# Side-chain substitutions in a minibinder against a putative Marinobacterium transcriptional regulator

A tryptophan near the C-terminus was the most distinctive residue of the site on the target, a putative transcriptional regulator from Marinobacterium. It lay on a helical face rich in aliphatic side chains, and the site extended across several loops to a pair of acidic residues. All structures and binding outcomes described here were computed with a structure prediction model, and none was measured experimentally.

Target sequence: MTETENKDLLTQYASLLEALSPENMDSMLTLLAEDVEFKDPFNHTRDKAGYRAVMTDMFESLENIQFKVKQIAPTPRGGYLLWDFSAYSKITKAIYAEGVSHIEINAEGKINRHYDYWDGSLIMDGMPLIGRVVKWVRKKAGKR

Starting binder, 76 residues in three helices: MSLPEFVMLVLGAAIALNEPAAFRRFVHRLLRAMDDYDASGGDEAAAFRELRRIKRDAERERARLRRERARRARGQ

Folding the sequences together gives this model.
């Protein structure tokens, strides 16, 4: 697909993410390949069922979800979304994050990869138990 | 999948409980599994066994809490 065609798909996907709700989930799924891979710091799934499960978990565990896409940067293989996210959790309390989604689009014009990058340690610094786990993980993964 | 990556998935499962007391129980089990790994000199097989058990138990608890939340929502 061209960058222009990818921009149109990314714009549509971004609008659905900004209006993210149980009611628009089926619409979002129509934009995805059957084998879509989703990954973020806490999740890694490999099909539509996995993607739906992650989004359903989010609806059930977070309140006042606000997702604002600030910039769309299309590429020949898909593109990038820069966004702000906010929500409330009984575990983490208020959550604020700026992040990037790396999106890949296949030859059929379907999203086949959605990787979210954001710094979980900044969101969870006020949660000592989470911080202890994250520090251990960074030490083992980074050897620092 | 590496051990640190799997630890993050287990942490995610504990956070998804969205219930502070259950979250604390499962994160303390996770922390103990991490300490046991370090004390063993890096016994990855034992660590993966315990982490898979923790994740499975958290998923069962999540199913229980999901049923409770659905019952309360219907009671409105």
């Amino acid at each position: 697909m061209t960058e222009t065609e990818n921009k149109d798909l990314l714009t549509q996907y971004a609008s659905l993410l900004e209006a993210l709700s149980p009611e628009n989930m089926d619409s979002m799924l129509t934009l995805l390949a059957e084998d879509v891979e989703f990954k973020d710091p806490f999740n890694h799934t490999r099909d539509k069922a996995g993607y739906r499960a992650v989004m359903t978990d989010m609806f059930e565990s977070l309140e006042n979800i606000q997702f604002k896409v600030k910039q769309i940067a299309p590429t020949p293989r898909g593109g990038y979304l820069l966004w702000d996210f906010s929500a409330y959790s009984k575990i983490t309390k208020a959550i604020y994050a700026e992040g990037v989604s790396h999106i890949e689009i296949n030859a059929e014009g379907k999203i086949n990869r959605h990787y979210d990058y954001w710094d979980g340690s900044l969101i969870m610094d006020g949660m000592p138990l989470i911080g202890r786990v994250v520090k251990w993980v960074r030490k083992k993964a980074g050897k620092r | 999948m590496s051990l640190p990556e799997f630890v993050m998935l287990v942490l995610g499962a504990a956070i998804a409980l969205n219930e502070p007391a259950a979250f604390r129980r499962f994160v303390h089990r996770l922390l103990r599994a991490m300490d046991d790994y370090d004390a063993s000199g890096g016994d990855e097989a034992a660590a993966f066994r315990e982490l898979r058990r923790i994740k499975r138990d958290a998923e069962r608890e999540r199913a229980r809490l999901r049923r409770e939340r659905a019952r309360r929502a219907r009671g409105q």

In the starting model, binder helices 1 and 2 covered that tryptophan, W136, together with target L129, I130, V133 and V137. The binder loop between them met target S61 and K90, while R62 and R66 of binder helix 3 faced target D57 and E60. Below, residues belong to the binder unless assigned to the target.

(1) L to V at position 17 together with V to I at position 27 was predicted to be neutral. Position 17, in helix 1, had no stable target contact with either side chain, and position 27, in helix 2, rested on target L129 in both cases. L31 gained contact with target L129, while N18 lost its hold on target K90. The starting design was retained.

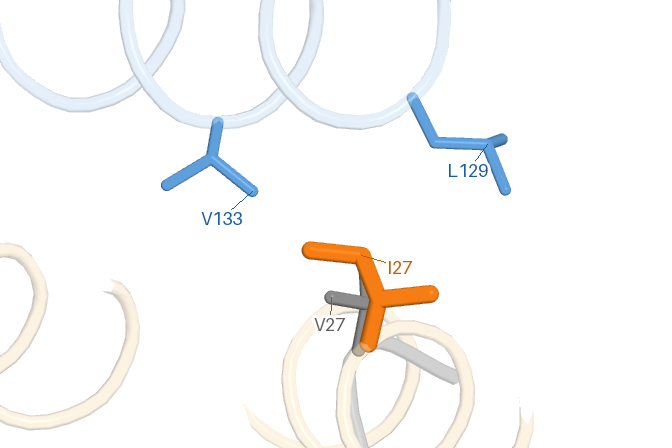
V to I at position 27 near target L129 and V133, with the old side chain gray, the new one orange and target residues blue. Throughout, dashed lines are the polar contacts of just the one model drawn; only those that persist from model to model count as bonds in the text.

(2) A to K at position 16 was predicted to improve binding. The alanine, in helix 1, had only grazed target S61. The lysine formed a hydrogen bond to target N43 and a salt bridge with target D57, and M8 also reached target V134. A long, positively charged side chain probably suited this polar, acidic edge of the site. The variant became the best design so far.

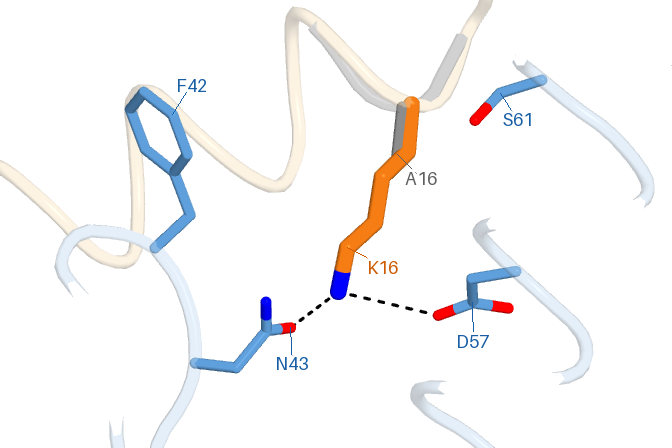
A to K at position 16, with target F42, N43, D57 and S61.

(3) F to E at position 23 was predicted to be deleterious and was discarded. From helix 2, the phenylalanine had lain against target I91, M127 and I130, whereas glutamate kept only the first. N18 also lost its contacts with target K90. The likely cost was placing a carboxylate on a nonpolar patch that the ring had covered.

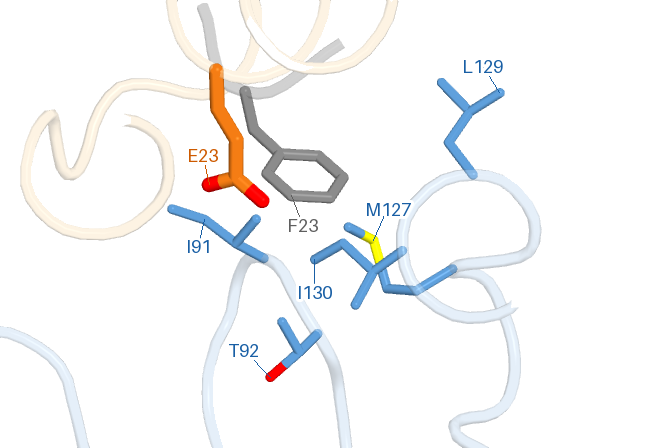
F to E at position 23, beside target I91, M127 and I130.

(4) L to H at position 9 was predicted to be beneficial. Both side chains reached from helix 1 to target F42 and N43. Elsewhere, P20 gained target K90 and M1 lost target H44. Histidine may have suited this partly polar surface better, although the contacts offered no clear explanation. H9 joined K16 in the best design so far.

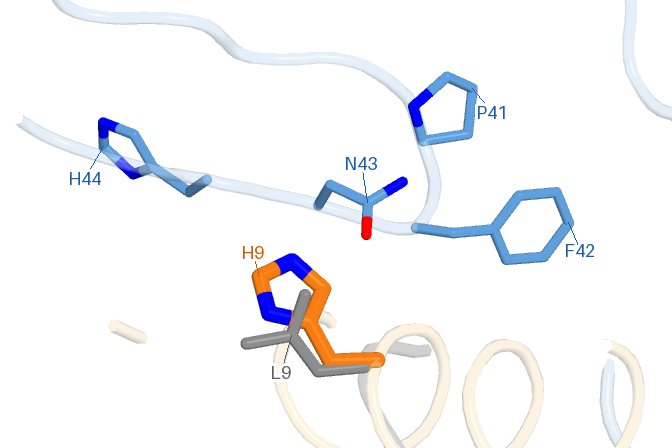
L to H at position 9, with target P41, F42, N43 and H44.

(5) On its own, V to I at position 27 left predicted binding essentially unchanged. The isoleucine kept the contact with target L129 and extended to target V133, and L31 gained target L129. This added nonpolar contact brought no evident advantage, and valine was retained.

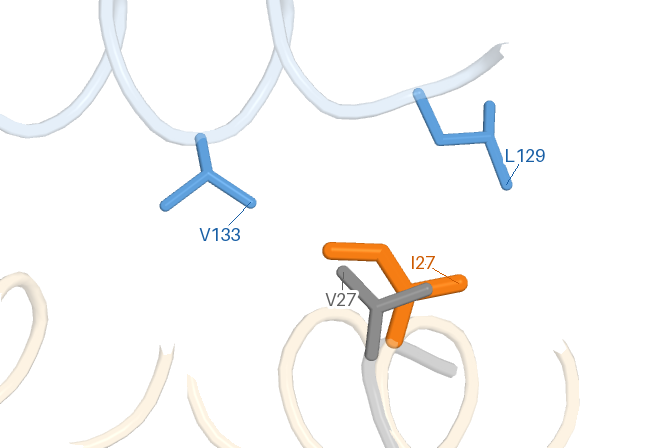
V to I at position 27, beside target L129 and V133.

(6) A variant combining H to N at position 9 with L to E at position 31 was predicted to impair binding. Asparagine exchanged the histidine's packing for a hydrogen bond to the backbone of target F42. In helix 2, glutamate formed a salt bridge with target R132 but gave up the leucine's contact with target V133. The new polar bonds apparently did not repay the lost packing, though either mutation could have been responsible. Neither was kept.

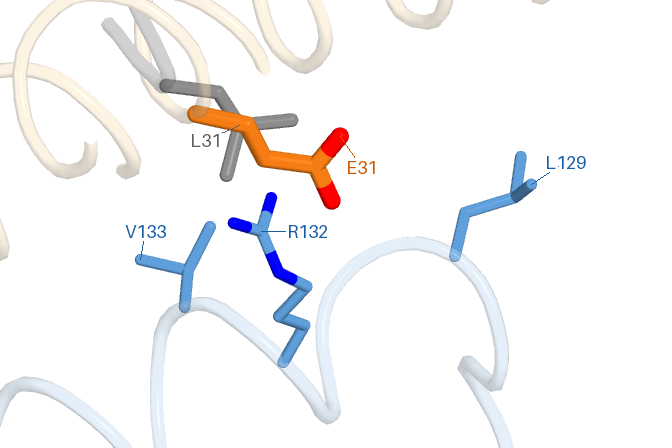
L to E at position 31, with target L129, R132 and V133.

(7) F to K at position 23 was predicted to be strongly deleterious and was rejected. The phenylalanine had contacted target I91 and I130, but the variant could not be placed reliably on the target. Since both charges had now fared poorly here, the position seemed to require a nonpolar side chain.

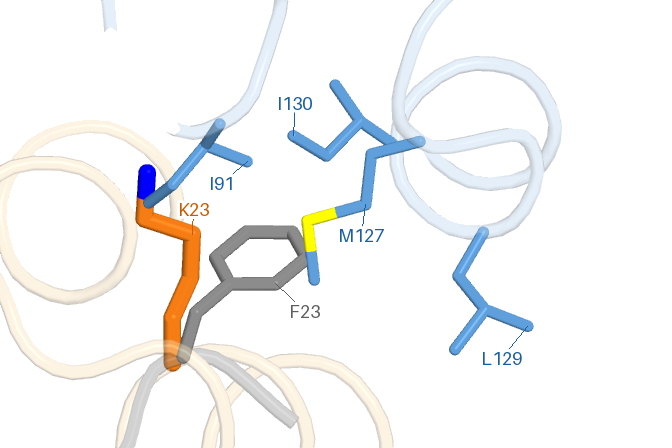
F to K at position 23, near target I91, M127, L129 and I130.

(8) L to W at position 11 was predicted to impair binding severely. The leucine, in helix 1, had sat against target I130 and V133. Tryptophan touched target F42, I123, M124 and I130 but left V133, while P20 lost target K90 and V27 lost target L129. The bulky ring may have shifted the binder out of its fit, despite touching more of the target itself. Leucine was retained.

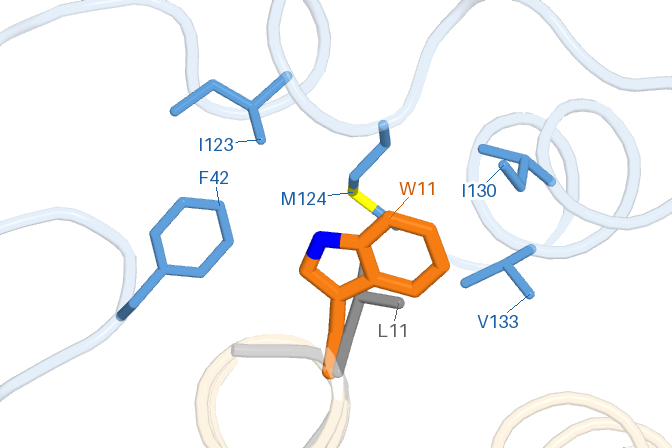
L to W at position 11, among target F42, I123, M124, I130 and V133.

(9) For D to E at position 57 of the binder, the prediction was neutral. Neither acid made a persistent target contact from this part of helix 3, consistent with the indifference to one extra methylene group. The mutation was not adopted.

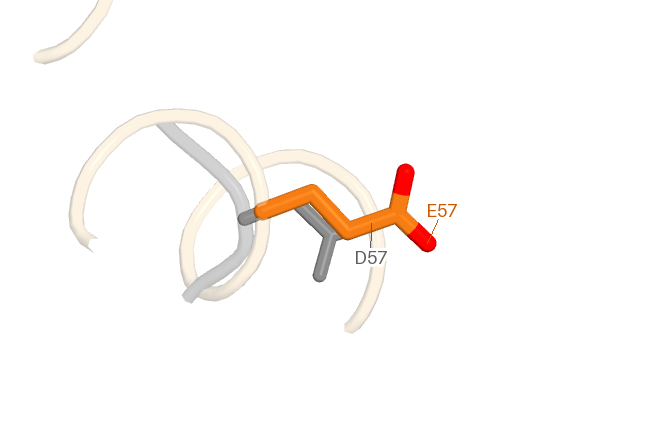
D to E at binder position 57, with no target residue near enough to be drawn.

(10) Together, L to N at position 11 and E to F at position 19 were predicted to be strongly deleterious. L11 had contacted target I130 and V133, and the loop residue E19 had only brushed target I91. The variant had no dependable bound arrangement. An amide was plausibly a poor match for the nonpolar surroundings of position 11, but the two effects could not be separated, and both mutations were dropped.

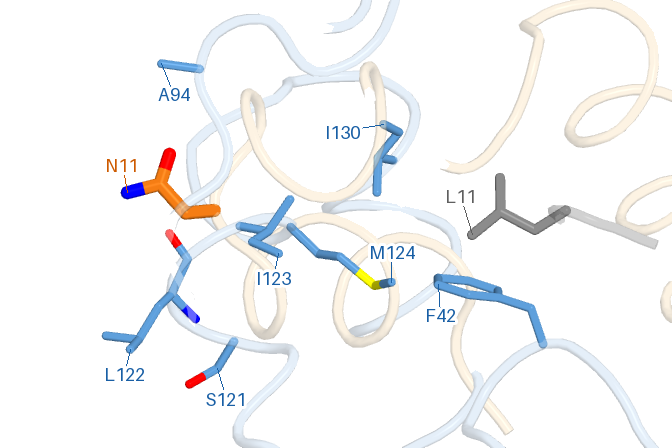
L to N at position 11, superimposed on the earlier design's pose, with target F42, I123, M124 and I130.

(11) Pairing I to F at position 15 with D to N at position 38 was predicted to be neutral. In helix 1, phenylalanine kept target I91 but traded target T92 and I130 for L62 and S89. In helix 2, asparagine lost the aspartate's hydrogen bond to target W136 and its salt bridge with target K140. Both mutations may have been tolerated, or one may have offset the other. Neither was carried forward.

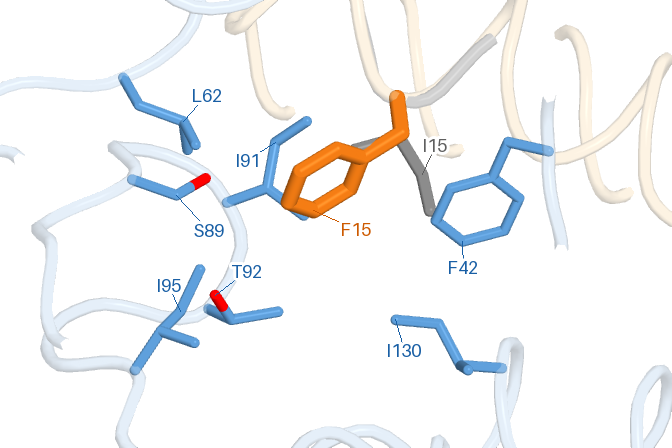
I to F at position 15, with target L62, S89, I91, T92 and I130.

(12) E to I at position 19 was predicted to impair binding severely and was rejected. The glutamate had made only marginal contact with target I91, yet the variant could not be positioned with confidence, so direct contacts did not explain the result. A polar residue may have helped maintain the loop's shape, which would also fit variant 10.

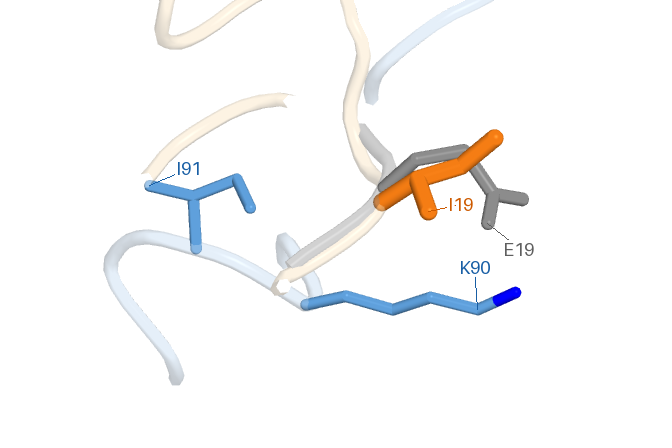
E to I at position 19, superimposed on the earlier design's pose, with target K90 and I91.

(13) H to V at position 28 with D to Q at position 38 was predicted to be deleterious. Valine lost the histidine's slight contact with target L129. Glutamine barely reached target W136 and lacked the salt bridge to target K140, although Y37 gained a hydrogen bond to that lysine. Because variant 11 had lost the same aspartate bonds without a net penalty, the decline could not be assigned to position 38 alone. Both helix 2 mutations were discarded.

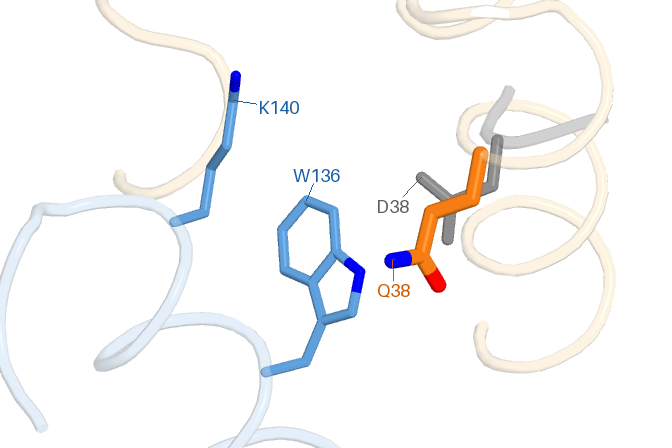
D to Q at position 38, beside target W136 and K140.

(14) M to Y at position 34 was predicted to be strongly deleterious. The methionine, in helix 2, had spanned target V133 and W136, whereas tyrosine touched only the latter. L11 lost target V133, and D38 lost its bonds to target W136 and K140. New contacts, including a salt bridge from D35 to target R132, suggested that the rigid ring had forced a less favorable arrangement. Methionine was retained.

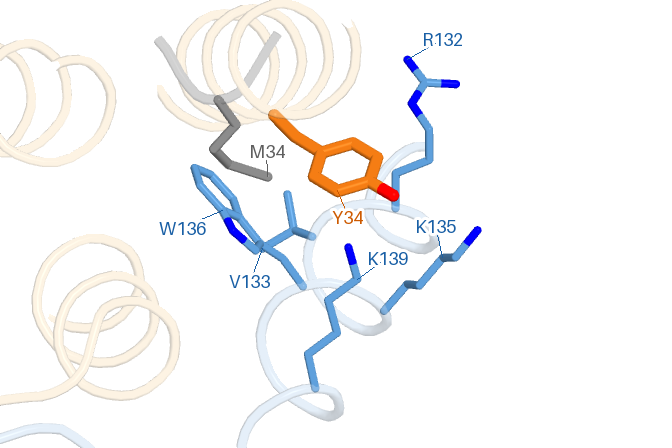
M to Y at position 34, with target R132, V133 and W136.

(15) L to I at position 30 had no appreciable effect on predicted binding and was not adopted. Both isomers contacted target V133 from helix 2, suggesting that the position of the branch mattered little here.

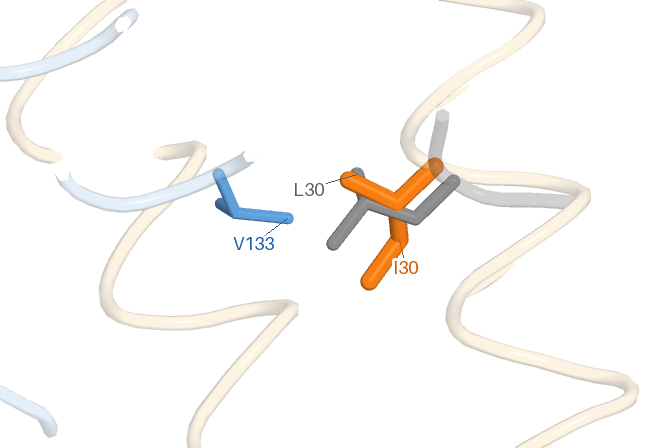
L to I at position 30, beside target V133.

(16) The combination of L to V at position 11 and R to S at position 62 was predicted to impair binding. The shorter valine kept target I130 but no longer reached target V133. In helix 3, serine lost the arginine's salt bridges with target D57 and E60. Either loss could have accounted for the outcome, and neither mutation was kept.

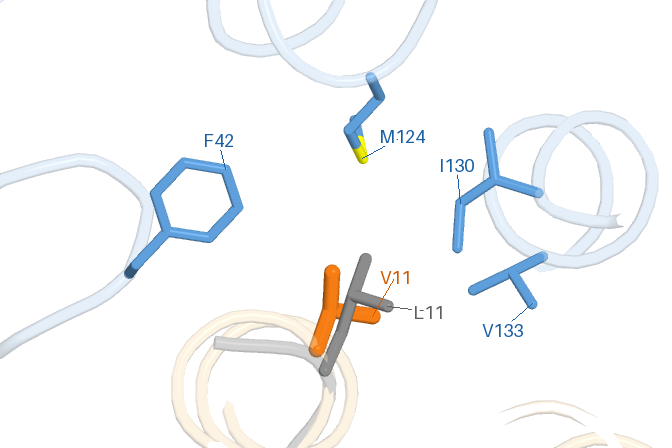
L to V at position 11, with target F42, M124, I130 and V133.

(17) A to P at position 21 together with V to I at position 27 was predicted to be beneficial. As in variant 5, isoleucine added target V133 and L31 gained target L129, while position 21 had no stable target contact before or after. Since isoleucine alone had been neutral in the same background, the gain pointed to the proline, alone or in concert with it. Proline may have stiffened the start of helix 2, where its ring is readily accommodated. Both mutations entered the best design so far.

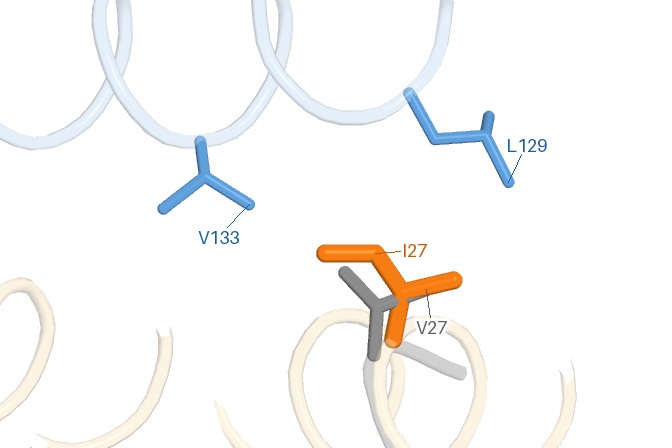
V to I at position 27, with target L129 and V133.

(18) H to Q at position 9 plus I to T at position 27 was predicted to be deleterious. The histidine had lain against target F42, N43 and H44, whereas glutamine only skimmed the first and last. Threonine kept target L129 but lost target V133, and contacts of P4, I15 and L31 also lapsed, although F23 and R24 gained target L129. Looser packing at either position was a plausible cause, and the variant was set aside.

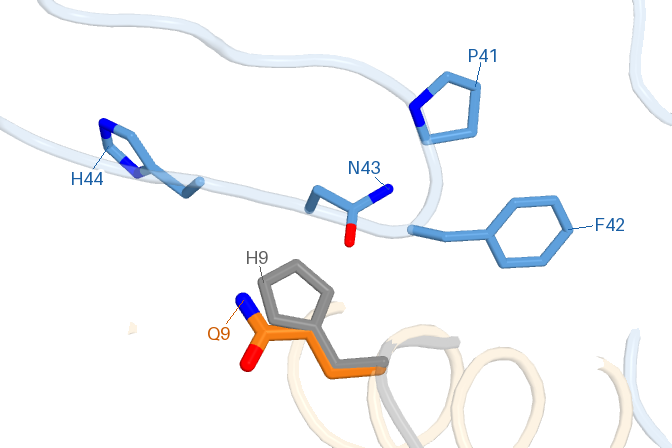
H to Q at position 9, near target P41, F42, N43 and H44.

(19) P to L at position 20 was predicted to impair binding. At the start of helix 2, the proline had touched target K90 and I91, and leucine kept only the latter. N18 lost its hydrogen bonds to the backbone of target S61 and K90, and I15 lost target T92. The proline, which was retained, had probably held the adjoining loop in position.

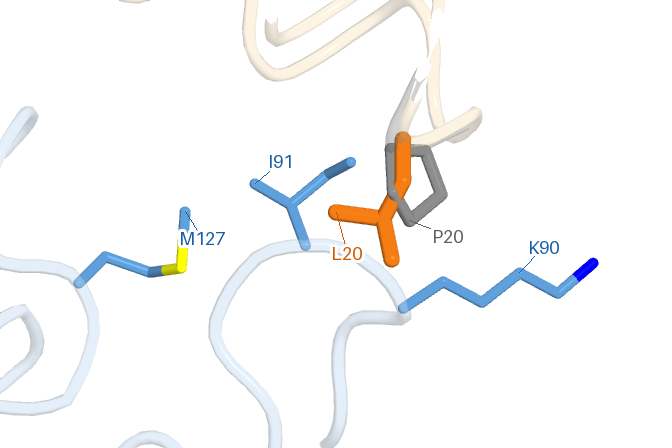
P to L at position 20, with target K90, I91 and M127.

The best design overall was variant 17, which carried L to H at position 9, A to K at position 16, A to P at position 21 and V to I at position 27. Together, these mutations were predicted to improve binding greatly over the start, and the interface was modelled with confidence.

Final binder sequence: MSLPEFVMHVLGAAIKLNEPPAFRRFIHRLLRAMDDYDASGGDEAAAFRELRRIKRDAERERARLRRERARRARGQ

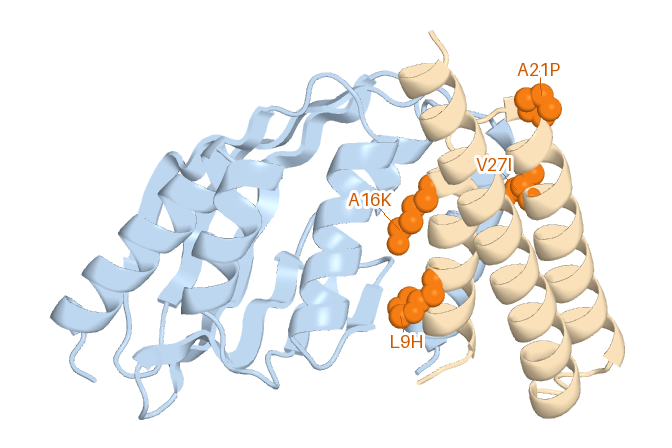
The final complex, with the target pale blue, the binder pale orange and the side chains that differ from the start shown as orange spheres.

The predictions favored a closely fitted nonpolar face against target I91, L129, I130, V133 and W136. It centered on leucine at position 11, phenylalanine at 23 and methionine at 34, supported by nonpolar residues at 15, 27, 30 and 31. Small aliphatic exchanges were tolerated at 27 and 30.

Around that face, they favored histidine at position 9 against target F42, N43 and H44, and lysine at 16 toward target N43 and D57. The best design also kept R62 and R66 opposite target D57 and E60, and D38 opposite target W136 and K140, although none was tested in isolation. Near the binder loop, the preferred arrangement was a hydrogen-bonded N18, glutamate at 19 and prolines at 20 and 21. The changes to avoid, according to the predictions, were a charge at position 23, a bulky aromatic ring at 11 or 34, a hydrophobic residue at 19 and loss of the proline at 20.